Five residues of the binder crowd around a single lysine on the target, a long, positively charged side chain on an exposed loop. Much of this case study concerns how a binder can live beside that lysine, and what the surface around it asks for. The target is a TatD family deoxyribonuclease from Betaproteobacteria, and the sequence shown may be one domain of it. The TatD family is known for metal-dependent nucleases. The binder is a nanobody. All the structures and outcomes below were computed: each verdict is a predicted change in binding, and nothing was measured at the bench.

Target sequence: MTASIRLVDSHCHLDYLHDPEASLALALEAGVSTVVVPAVSPENFDRVQTLAERHEAVFYLLGLHPCYVDRLKDDSLAILKARALAARDDPKFLGIGEIGLDHFVPDLNRDRMHSFFHAQLQLARDLDKPVVLHVRAAQDQVAAGLRRYGIRRGIAHAFNGSDVQAGRFIDLGLRLGFGGAATFARATRLQRLFRELPLEALVLETDSPDIAPAWLPKDQQNEPHQLRRIAQTLADQRGLSFMALAQATSQNAINALGLPHHPHQPQ

Starting binder sequence: EVQLVESGGGQVETGGSLRLSCQASGSTYIISRMAWFRQRPGKEREFVATINIEFDITTYGSSVKGRFTISRDNAKSTVYLQMNSLKPEDTAVYYCYARRMGQQSWGQGTQVTVSS

Computed backbone of the complex, before any changes:
């Protein structure tokens, strides 16, 4: 008798998929038993909360994504704070995300982005909740913010920094997200990072509908069920069995986000 | 929403070169992947090249590998397709494609004609 497959997709924009219910059903069939859905703006707070309420496998975060800064209304932080406080005892509500800094996208209002990021770190600290981070070309500034506000739990999703920057996040207690980008043969730096970083620091994700793995047609959206093949590919790259990687990365996501522990995990 | 504008198409002789440009505009949250597709006369649209913006990973269709190069200029929100050693079978309408958060955008296309 084989152990149940229990994969955690630690970062999925499920509510943006064409048919979220069908995508989730396929994910469950593939052994993706948990799907974590961060919000990006007040516009989708109800959608992510509703998906989590309707589906045992779905958990959510609330936050204001740094790339949305120019579209966010002045009351967006107040709305976020009110909704996070209302949800603080909901076991489906994991924390504050997707938040962070993006210094790669041109012409974003950086002062506003930083102001929103710091306000959301304060909120996460006040609620004693983990964070899910978007970080691009700003790894050192995000790490400094985490230290300033005493944030020691969360995930830096789609990690694409240096070894030194990885170490800084790990020292703070964060986990690092890896997914479909590492399935490309030319992504040798990401593959090396995944192979060599401490196993306890790694979590898996799809970032669906984005960051499609190498085998998908280039005009096809990514799906959370793809995590099974992503996990097998990355396990092979690291020299681990599929089950060993699935167990380790699932436990790491549980630890990072406070997800419920299920009784079928291998010892 | 994202709007894509291609330029740089035209007529060129076999063995020649062209550089296509695709400039993205609109929403300030940015595209995760940009790509070039083409539609040859009487054929279905086919993949040419893609670049993952976040990780800077490039991939090419088998018919153009080694002859075409995709690149980007992030400051201008522009991707380029450098097409070298052009052949008559490269004659097509070339479309810029972008994907972000479940939305996809297509440019109107630019004609490339490679004469014998």
């Amino acid at each position: 008798m084989t152990a149940s497959i229990r994969l955690v997709d630690s970062h999925c924009h499920l509510d943006y998929l064409h048919d979220p219910e069908a995508s989730l059903a396929l994910a469950l069939e593939a052994g993706v038993s948990t799907v974590v859905v961060p919000a990006v703006s007040p516009e989708n707070f109800d959608r992510v909360q509703t998906l989590a309420e309707r589906h045992e496998a779905v958990f959510y975060l609330l936050g204001l994504h740094p790339c949305y800064v120019d579209r966010l209304k002045d009351d967006s932080l107040a709305i976020l704070k009110a909704r996070a406080l209302a949800a603080r005892d909901d076991p489906k509500f994991l924390g504050i995300g997707e938040i962070g800094l993006d210094h790669f996208v041109p012409d974003l209002n950086r002062d506003r982005m930083h102001s929103f990021f710091h306000a959301q770190l304060q909120l996460a600290r006040d609620l004693d909740k983990p964070v899910v981070l978007h970080v691009r070309a700003a790894q050192d500034q995000v790490a400094a913010g985490l230290r300033r506000y005493g944030i020691r739990r969360g995930i830096a999703h789609a990690f694409n920094g240096s070894d030194v920057q990885a170490g800084r996040f790990i020292d703070l207690g964060l986990r690092l997200g890896f997914g479909g980008a590492a399935t490309f043969a030319r992504a040798t730096r990401l593959q090396r990072l995944f192979r060599e970083l401490p196993l306890e620091a790694l979590v898996l994700e799809t970032d669906s509908p984005d960051i499609a793995p190498a085998w998908l047609p280039k005009d096809q959206q990514n799906e959370p069920h793809q995590l099974r093949r992503i996990a097998q590919t990355l396990a092979d790259q690291r020299g681990l069995s599929f089950m060993a990687l699935a167990q380790a990365t699932s436990q790491n996501a549980i630890n990072a986000l406070g997800l419920p522990h299920h009784p079928h995990q291998p010892q | 929403e994202v709007q894509l504008v291609e330029s740089g198409g035209g007529q060129v002789e076999t063995g020649g070169s062209l550089r296509l440009s695709c400039q993205a505009s609109g929403s300030t949250y940015i595209i995760s992947r940009m790509a070039w597709f083409r539609q040859r006369p009487g054929k279905e649209r086919e993949f040419v090249a893609t670049i993952n913006i976040e990780f800077d990973i490039t991939t090419y269709g088998s018919s153009v590998k080694g002859r075409f190069t995709i690149s980007r200029d992030n400051a201008k929100s522009t991707v380029y397709l450098q097409m070298n050693s052009l052949k008559p079978e490269d004659t097509a309408v070339y479309y810029c494609y972008a994907r972000r958060m479940g939305q996809q955008s297509w440019g109107q296309g630019t004609q490339v004609t490679v004469s014998s």

Residues are numbered sequentially along each chain, not by an antibody scheme. The lysine is the target's K218, met by the binder's R33, F37, F47, T50 and T59. Nearby, binder Y97 lay against target D219. The binder's second loop, CDR2, reached a greasier area around target A181, F184 and L190, while its first loop, CDR1, met target C67, Y68 and R71. The starting binder served as the first template. Each round altered one residue of the current template, and a substitution was carried forward only if it was predicted to improve binding.

### Round 1: I to M at position 57

Binder I57, in CDR2, lay against target A181, F184 and A187, a largely hydrophobic patch. The substitution kept a greasy side chain but exchanged a branched one for a longer, unbranched one.

Our model estimated that I to M at position 57 greatly diminished binding, so the template stayed as it was. The modelled complex no longer settled into a reliable arrangement, leaving no new contacts to read. Since methionine is also hydrophobic, side-chain shape probably mattered here as well as greasiness.

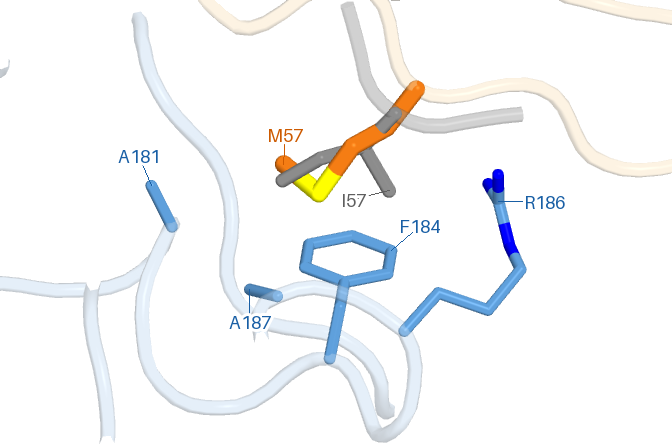
I to M at position 57, with the old side chain in gray, the new one in orange and target residues A181, F184, R186 and A187 in blue. Here and below, any dashes link polar atoms that lie close in one sampled model; the text follows the consensus of the predictions, so the two can differ.

### Round 2: E to P at position 54

Binder E54, also in CDR2, did two jobs: its side chain rested against target R136, and its backbone formed a hydrogen bond to target N160. Proline is uncharged, and its ring restricts the backbone.

The E to P mutation was predicted to compromise affinity for the target severely, and the template was kept. Again no trustworthy placement emerged. A likely reason is that proline's rigid backbone was incompatible with the local loop shape or its hydrogen bond.

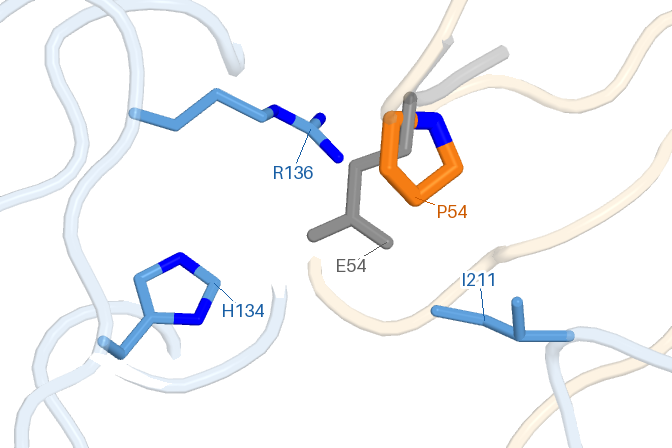
E to P at position 54, beside target residues H134, R136 and I211.

### Round 3: I to L at position 57

This round returned to binder I57 and its neighbors A181, F184 and A187 on the target. Leucine has the same size and greasiness as isoleucine, but branches at a different point.

Relative to the template, I to L was predicted to make the binder a poorer binder of the target, though the loss was less drastic than with methionine. The template did not change. L57 touched the same three target residues, so the contacts do not explain the drop. A subtle mismatch of shape is a reasonable guess.

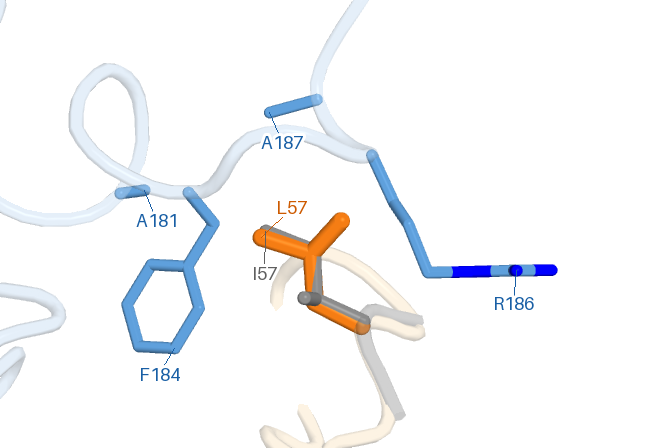
I to L at position 57, against target residues A181, F184, R186 and A187.

### Round 4: E to Q at position 54

Binder E54 still rested on target R136 and held N160 through its backbone. Glutamine is nearly the same size as glutamate but carries no charge.

For the E to Q variant, we'd expect binding to be about on par with the template's, and the substitution was not carried forward. Q54 kept both the packing on R136 and the backbone hydrogen bond to N160. The negative charge facing R136 therefore seems to have contributed little overall.

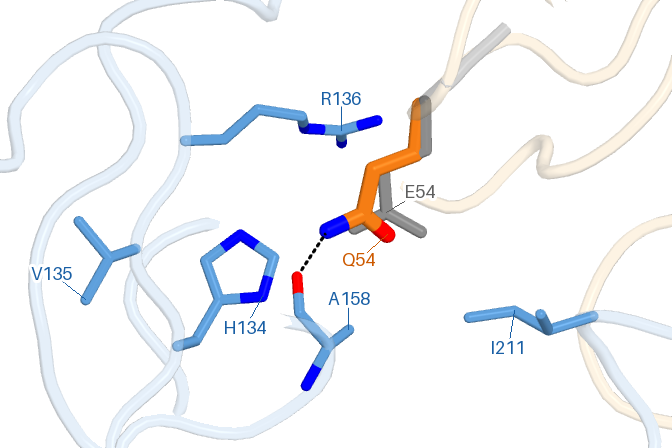
E to Q at position 54, near target residues H134, V135, R136, A158 and I211.

### Round 5: I to Q at position 57

At binder position 57, with target A181, F184 and A187 around it, the isoleucine was now exchanged for a polar, unbranched glutamine.

The I to Q variant was predicted to bind the target far less tightly than the template, which remained in place. No dependable pose was found. Placing a polar group against a mostly hydrophobic patch is a plausible cause, added to the sensitivity to shape already suspected here.

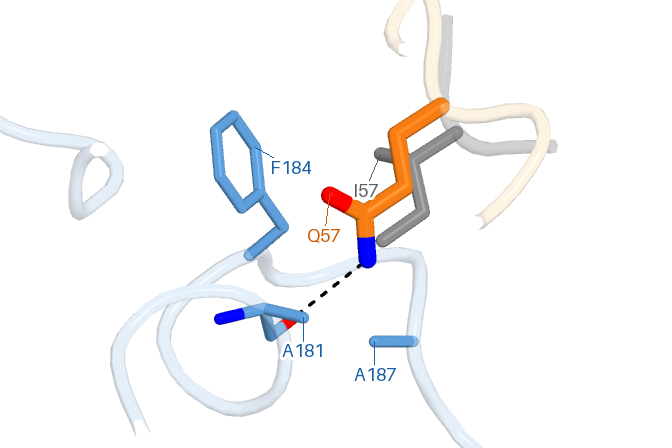
I to Q at position 57, facing target residues A181, F184 and A187.

### Round 6: R to K at position 33

Binder R33, in CDR1, packed against target K218 and used its side chain to hydrogen-bond to that residue's backbone. Lysine keeps the positive charge on a slimmer side chain.

Bearing the R to K substitution, the binder was predicted to bind the target more strongly, and K33 became part of the template. K33 kept the hydrogen bond to the K218 backbone but no longer packed on the residue, and binder I53 lost its contact with target F104. The gain came despite fewer contacts. Perhaps the smaller group eased crowding between two like-charged side chains.

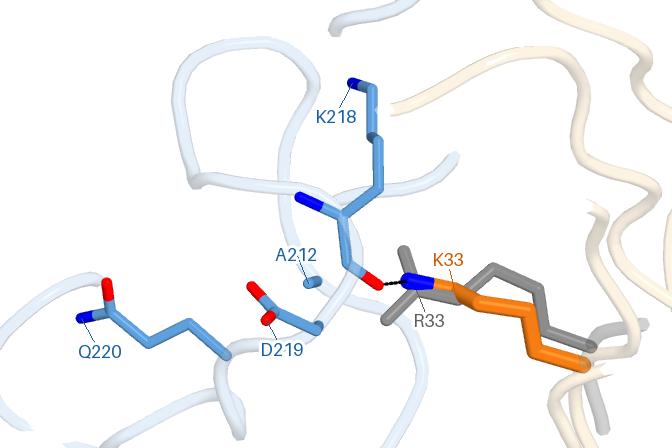
R to K at position 33, beside target residues A212, K218, D219 and Q220.

### Round 7: F to V at position 55

Binder F55, in CDR2, had one of the broadest footprints in the interface, covering target A158, N160, A181, L190 and I211. Valine is hydrophobic too, but much smaller and not aromatic.

Our model estimated that F to V at position 55 diminished binding by a large margin, and the template was retained. The complex had no reliable arrangement. Valine is probably too small to cover the surface that the phenyl ring had filled.

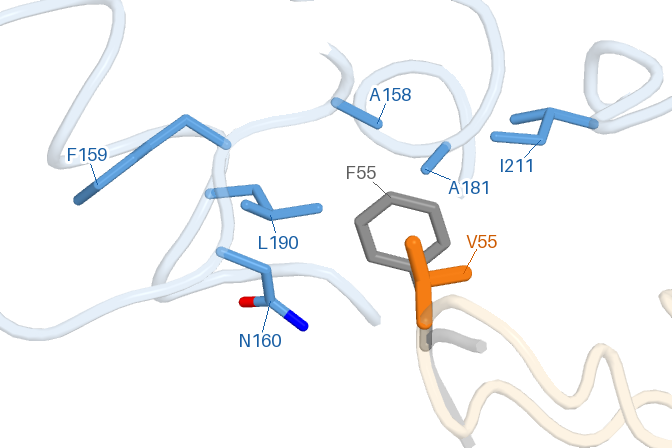
F to V at position 55, among target residues A158, F159, N160, A181, L190 and I211.

### Round 8: I to L at position 30

Binder I30, in CDR1, lay against target Y68. The substitution moved the branch point of the side chain while preserving its size and hydrophobic character.

The I to L mutation was predicted to boost affinity for the target, and L30 joined K33 in the template. L30 touched C67 as well as Y68. That slightly wider hydrophobic contact may account for the improvement.

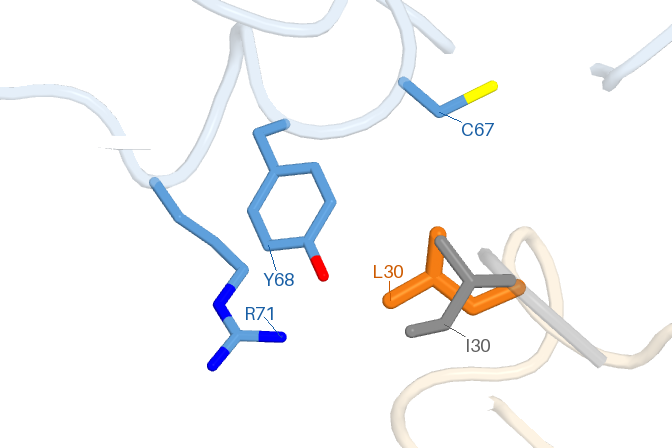
I to L at position 30, close to target residues C67, Y68 and R71.

### Round 9: T to I at position 50

Binder T50, at the edge of CDR2, packed on target K218. Isoleucine is larger than threonine and has no hydroxyl group.

Relative to the template, T to I was predicted to make the binder a much poorer binder of the target, so threonine stayed. No confident placement was available to show why. The added bulk or the lost polarity could be responsible, and this single test cannot separate them.

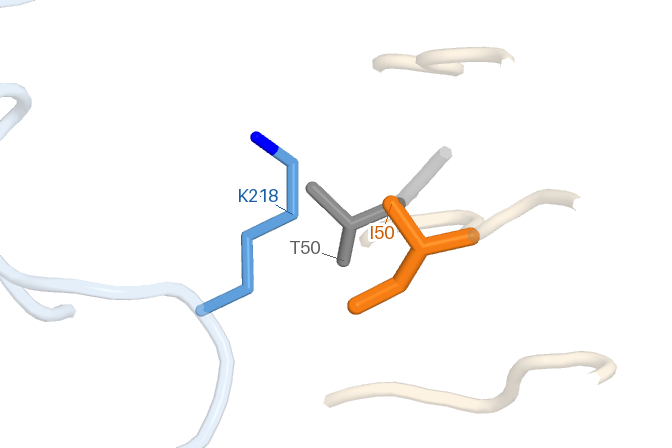
T to I at position 50, next to target residue K218.

### Round 10: Y to R at position 97

In the template, binder Y97, in CDR3, packed on target D219 and its side chain hydrogen-bonded to that residue's backbone. Arginine brought a positive charge close to an acidic residue, at the cost of the aromatic ring.

For the Y to R variant, we'd expect binding to be far weaker than the template's, and Y97 was kept. R97 only grazed K218 and D219. Binder K33 also lost its hydrogen bond to the K218 backbone, and F37 its packing on both target residues. Any attraction to D219 apparently did not make up for the missing aromatic contact.

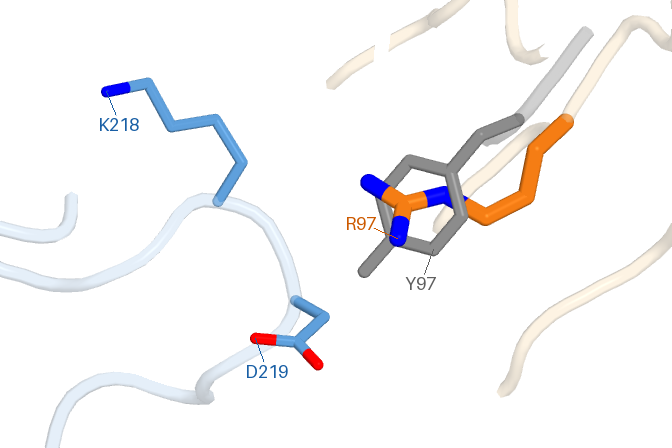
Y to R at position 97, near target residues K218 and D219.

### Round 11: S to P at position 32

Binder S32, in CDR1, was small and polar; it packed on target D210 and hydrogen-bonded to it. Proline cannot offer a side-chain hydrogen bond.

The S to P variant was predicted to bind the target far less tightly than the template, which was left unchanged. P32 made only slight contact with D210. Elsewhere, binder L30 shifted from Y68 to V105, N74 lost its hydrogen bond to the F104 backbone, and M101 gained a backbone hydrogen bond to D210. Loss of the serine's polar contact, along with proline's stiffness, probably hurt.

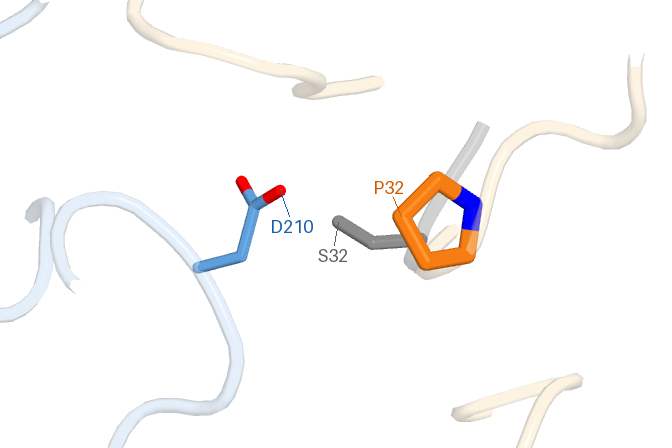
S to P at position 32, facing target residue D210.

### Round 12: Y to F at position 29

Binder Y29, in CDR1, lay against target C67 and R71 in the template. Phenylalanine preserves the aromatic ring and removes only the hydroxyl.

Bearing the Y to F substitution, the binder was predicted to bind the target with essentially unchanged strength, and tyrosine remained in the template. F29 packed on C67, Y68 and R71. The ring appears to do most of the work here, with the hydroxyl adding little.

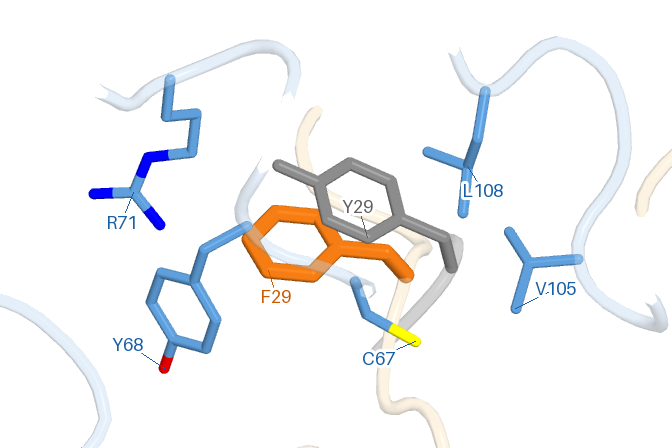
Y to F at position 29, around target residues C67, Y68, R71, V105 and L108.

### Round 13: Q to E at position 104

Binder Q104, late in CDR3, made only marginal contact with target D219. Glutamate is similar in size but adds a negative charge.

Our model estimated that Q to E at position 104 diminished binding, and glutamine was retained. E104 sat just as lightly beside D219. Repulsion between the two acidic side chains is the likeliest reason.

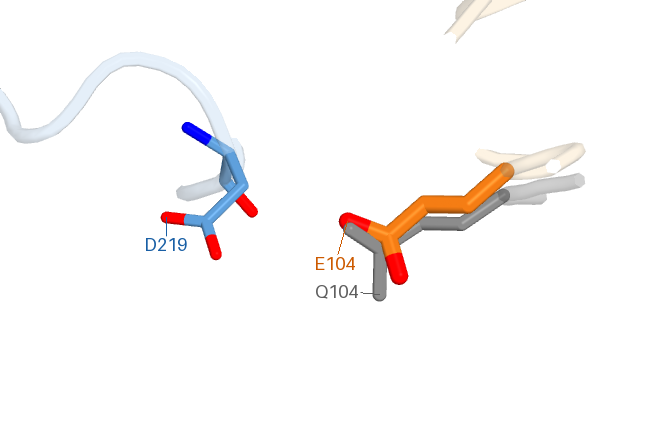
Q to E at position 104, beside target residue D219.

### Round 14: R to Q at position 99

Binder R99, in CDR3, used its side chain to hydrogen-bond to the backbone of target D219, and packed on Q221. Glutamine is shorter and uncharged.

The R to Q mutation was predicted to boost affinity for the target, and Q99 joined L30 and K33 in the template. Q99 itself made only light contact with P209, D210, Q220 and Q221. Its neighbors gained more: the backbone of G102 hydrogen-bonded to Q221, and the side chain of Q104 to the D219 backbone. Binder E54 also no longer sat near the like-charged D207 of the target. The smaller residue may have let the rest of the loop settle closer.

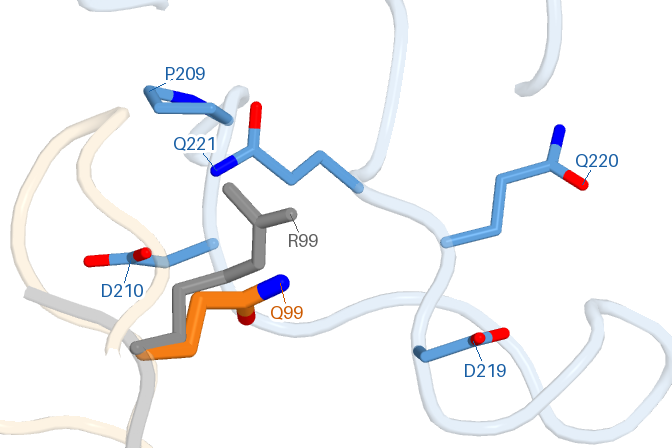
R to Q at position 99, among target residues P209, D210, D219, Q220 and Q221.

### Round 15: Y to K at position 97

Binder Y97 still packed on target D219 and hydrogen-bonded to its backbone. Lysine, like the arginine tried earlier, is positively charged and lacks a ring.

Relative to the template, Y to K was predicted to make the binder a much poorer binder of the target, and the tyrosine stayed. K97 scarcely met K218 and D219, and binder T50 lost its packing on K218. As with arginine, a positive charge seems a poor replacement for tyrosine's ring and hydrogen bond.

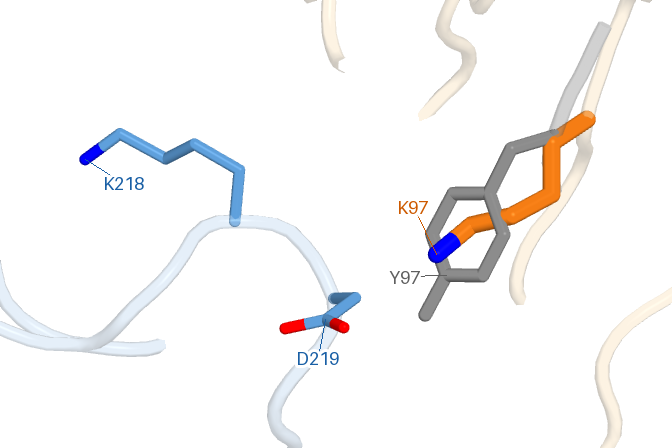
Y to K at position 97, near target residues K218 and D219.

### Round 16: L to N at position 30

Binder L30 now lay against target H65, C67 and Y68. Asparagine is smaller and polar.

For the L to N variant, we'd expect binding to be roughly on par with the template's, and leucine was kept. N30 gave up the packing for a hydrogen bond to Y68. Farther away, T59 lost its contact with K218, G102 lost its backbone hydrogen bond to Q221, and E54 again came near D207. The new polar contact may have offset these losses.

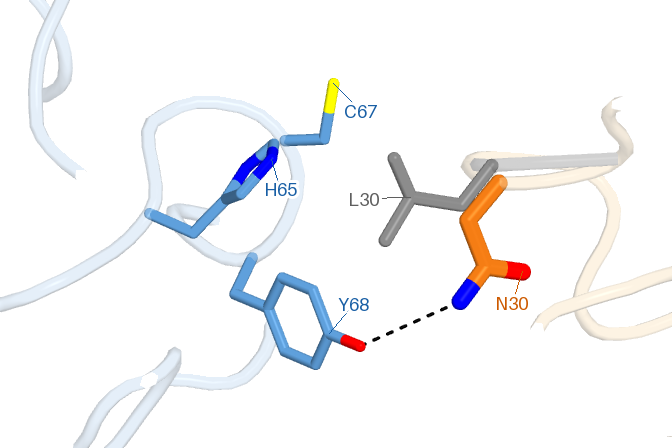
L to N at position 30, beside target residues H65, C67 and Y68.

### Round 17: S to N at position 32

Binder S32 packed on target D210 and hydrogen-bonded to it. Asparagine is larger but also polar.

The S to N variant was predicted to bind the target about as well as the template, and serine was retained. N32 still packed on D210, but its side chain hydrogen-bonded to the backbone of I211 instead. One polar contact seems to have replaced another.

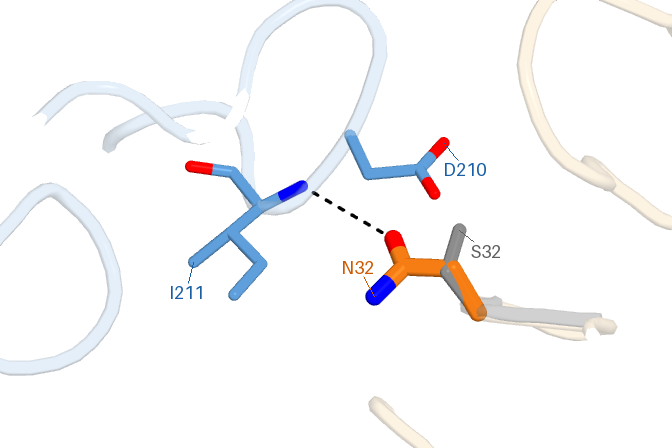
S to N at position 32, facing target residues D210 and I211.

### The resulting binder

The best design overall carried three substitutions: I to L at position 30, R to K at position 33 and R to Q at position 99. Together they were predicted to bind far better than the starting binder, with a confidently modelled interface.

Final binder sequence: EVQLVESGGGQVETGGSLRLSCQASGSTYLISKMAWFRQRPGKEREFVATINIEFDITTYGSSVKGRFTISRDNAKSTVYLQMNSLKPEDTAVYYCYAQRMGQQSWGQGTQVTVSS

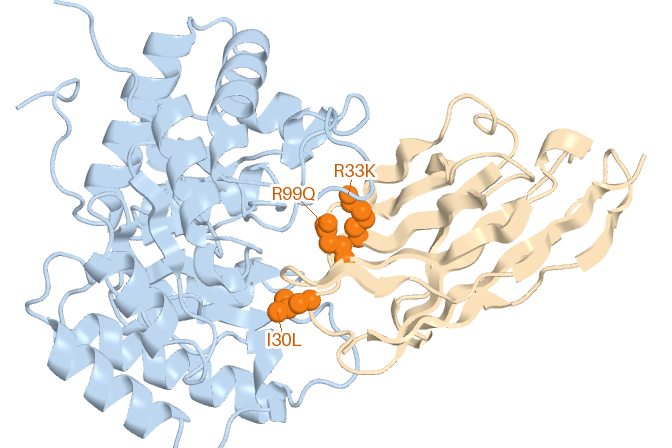
The whole final complex, with the target in pale blue, the binder in pale orange and the side chains that differ from the start as orange spheres.

### What this target wants from a binder

The predictions favor a hydrophobic CDR2 against the patch around target A181, F184 and L190. Position 55 calls for a large aromatic side chain, and position 57 for isoleucine itself, since even leucine lost ground. At position 54, glutamate and glutamine served equally well, but proline should be avoided.

Around target K218 and D219, the predictions favor tyrosine at position 97, lysine over arginine at position 33 and threonine over isoleucine at position 50. Positive charge at position 97 and negative charge at position 104 are best avoided. Glutamine at position 99 did better than arginine, possibly through its effect on the rest of CDR3.

In CDR1, position 29 needs an aromatic ring, with or without the hydroxyl. Position 30 favored leucine over isoleucine, though asparagine did about as well by a different contact. Position 32 suits a small or medium polar residue, and not proline. Several of these preferences rest on a single comparison, and all of them await a test in the laboratory.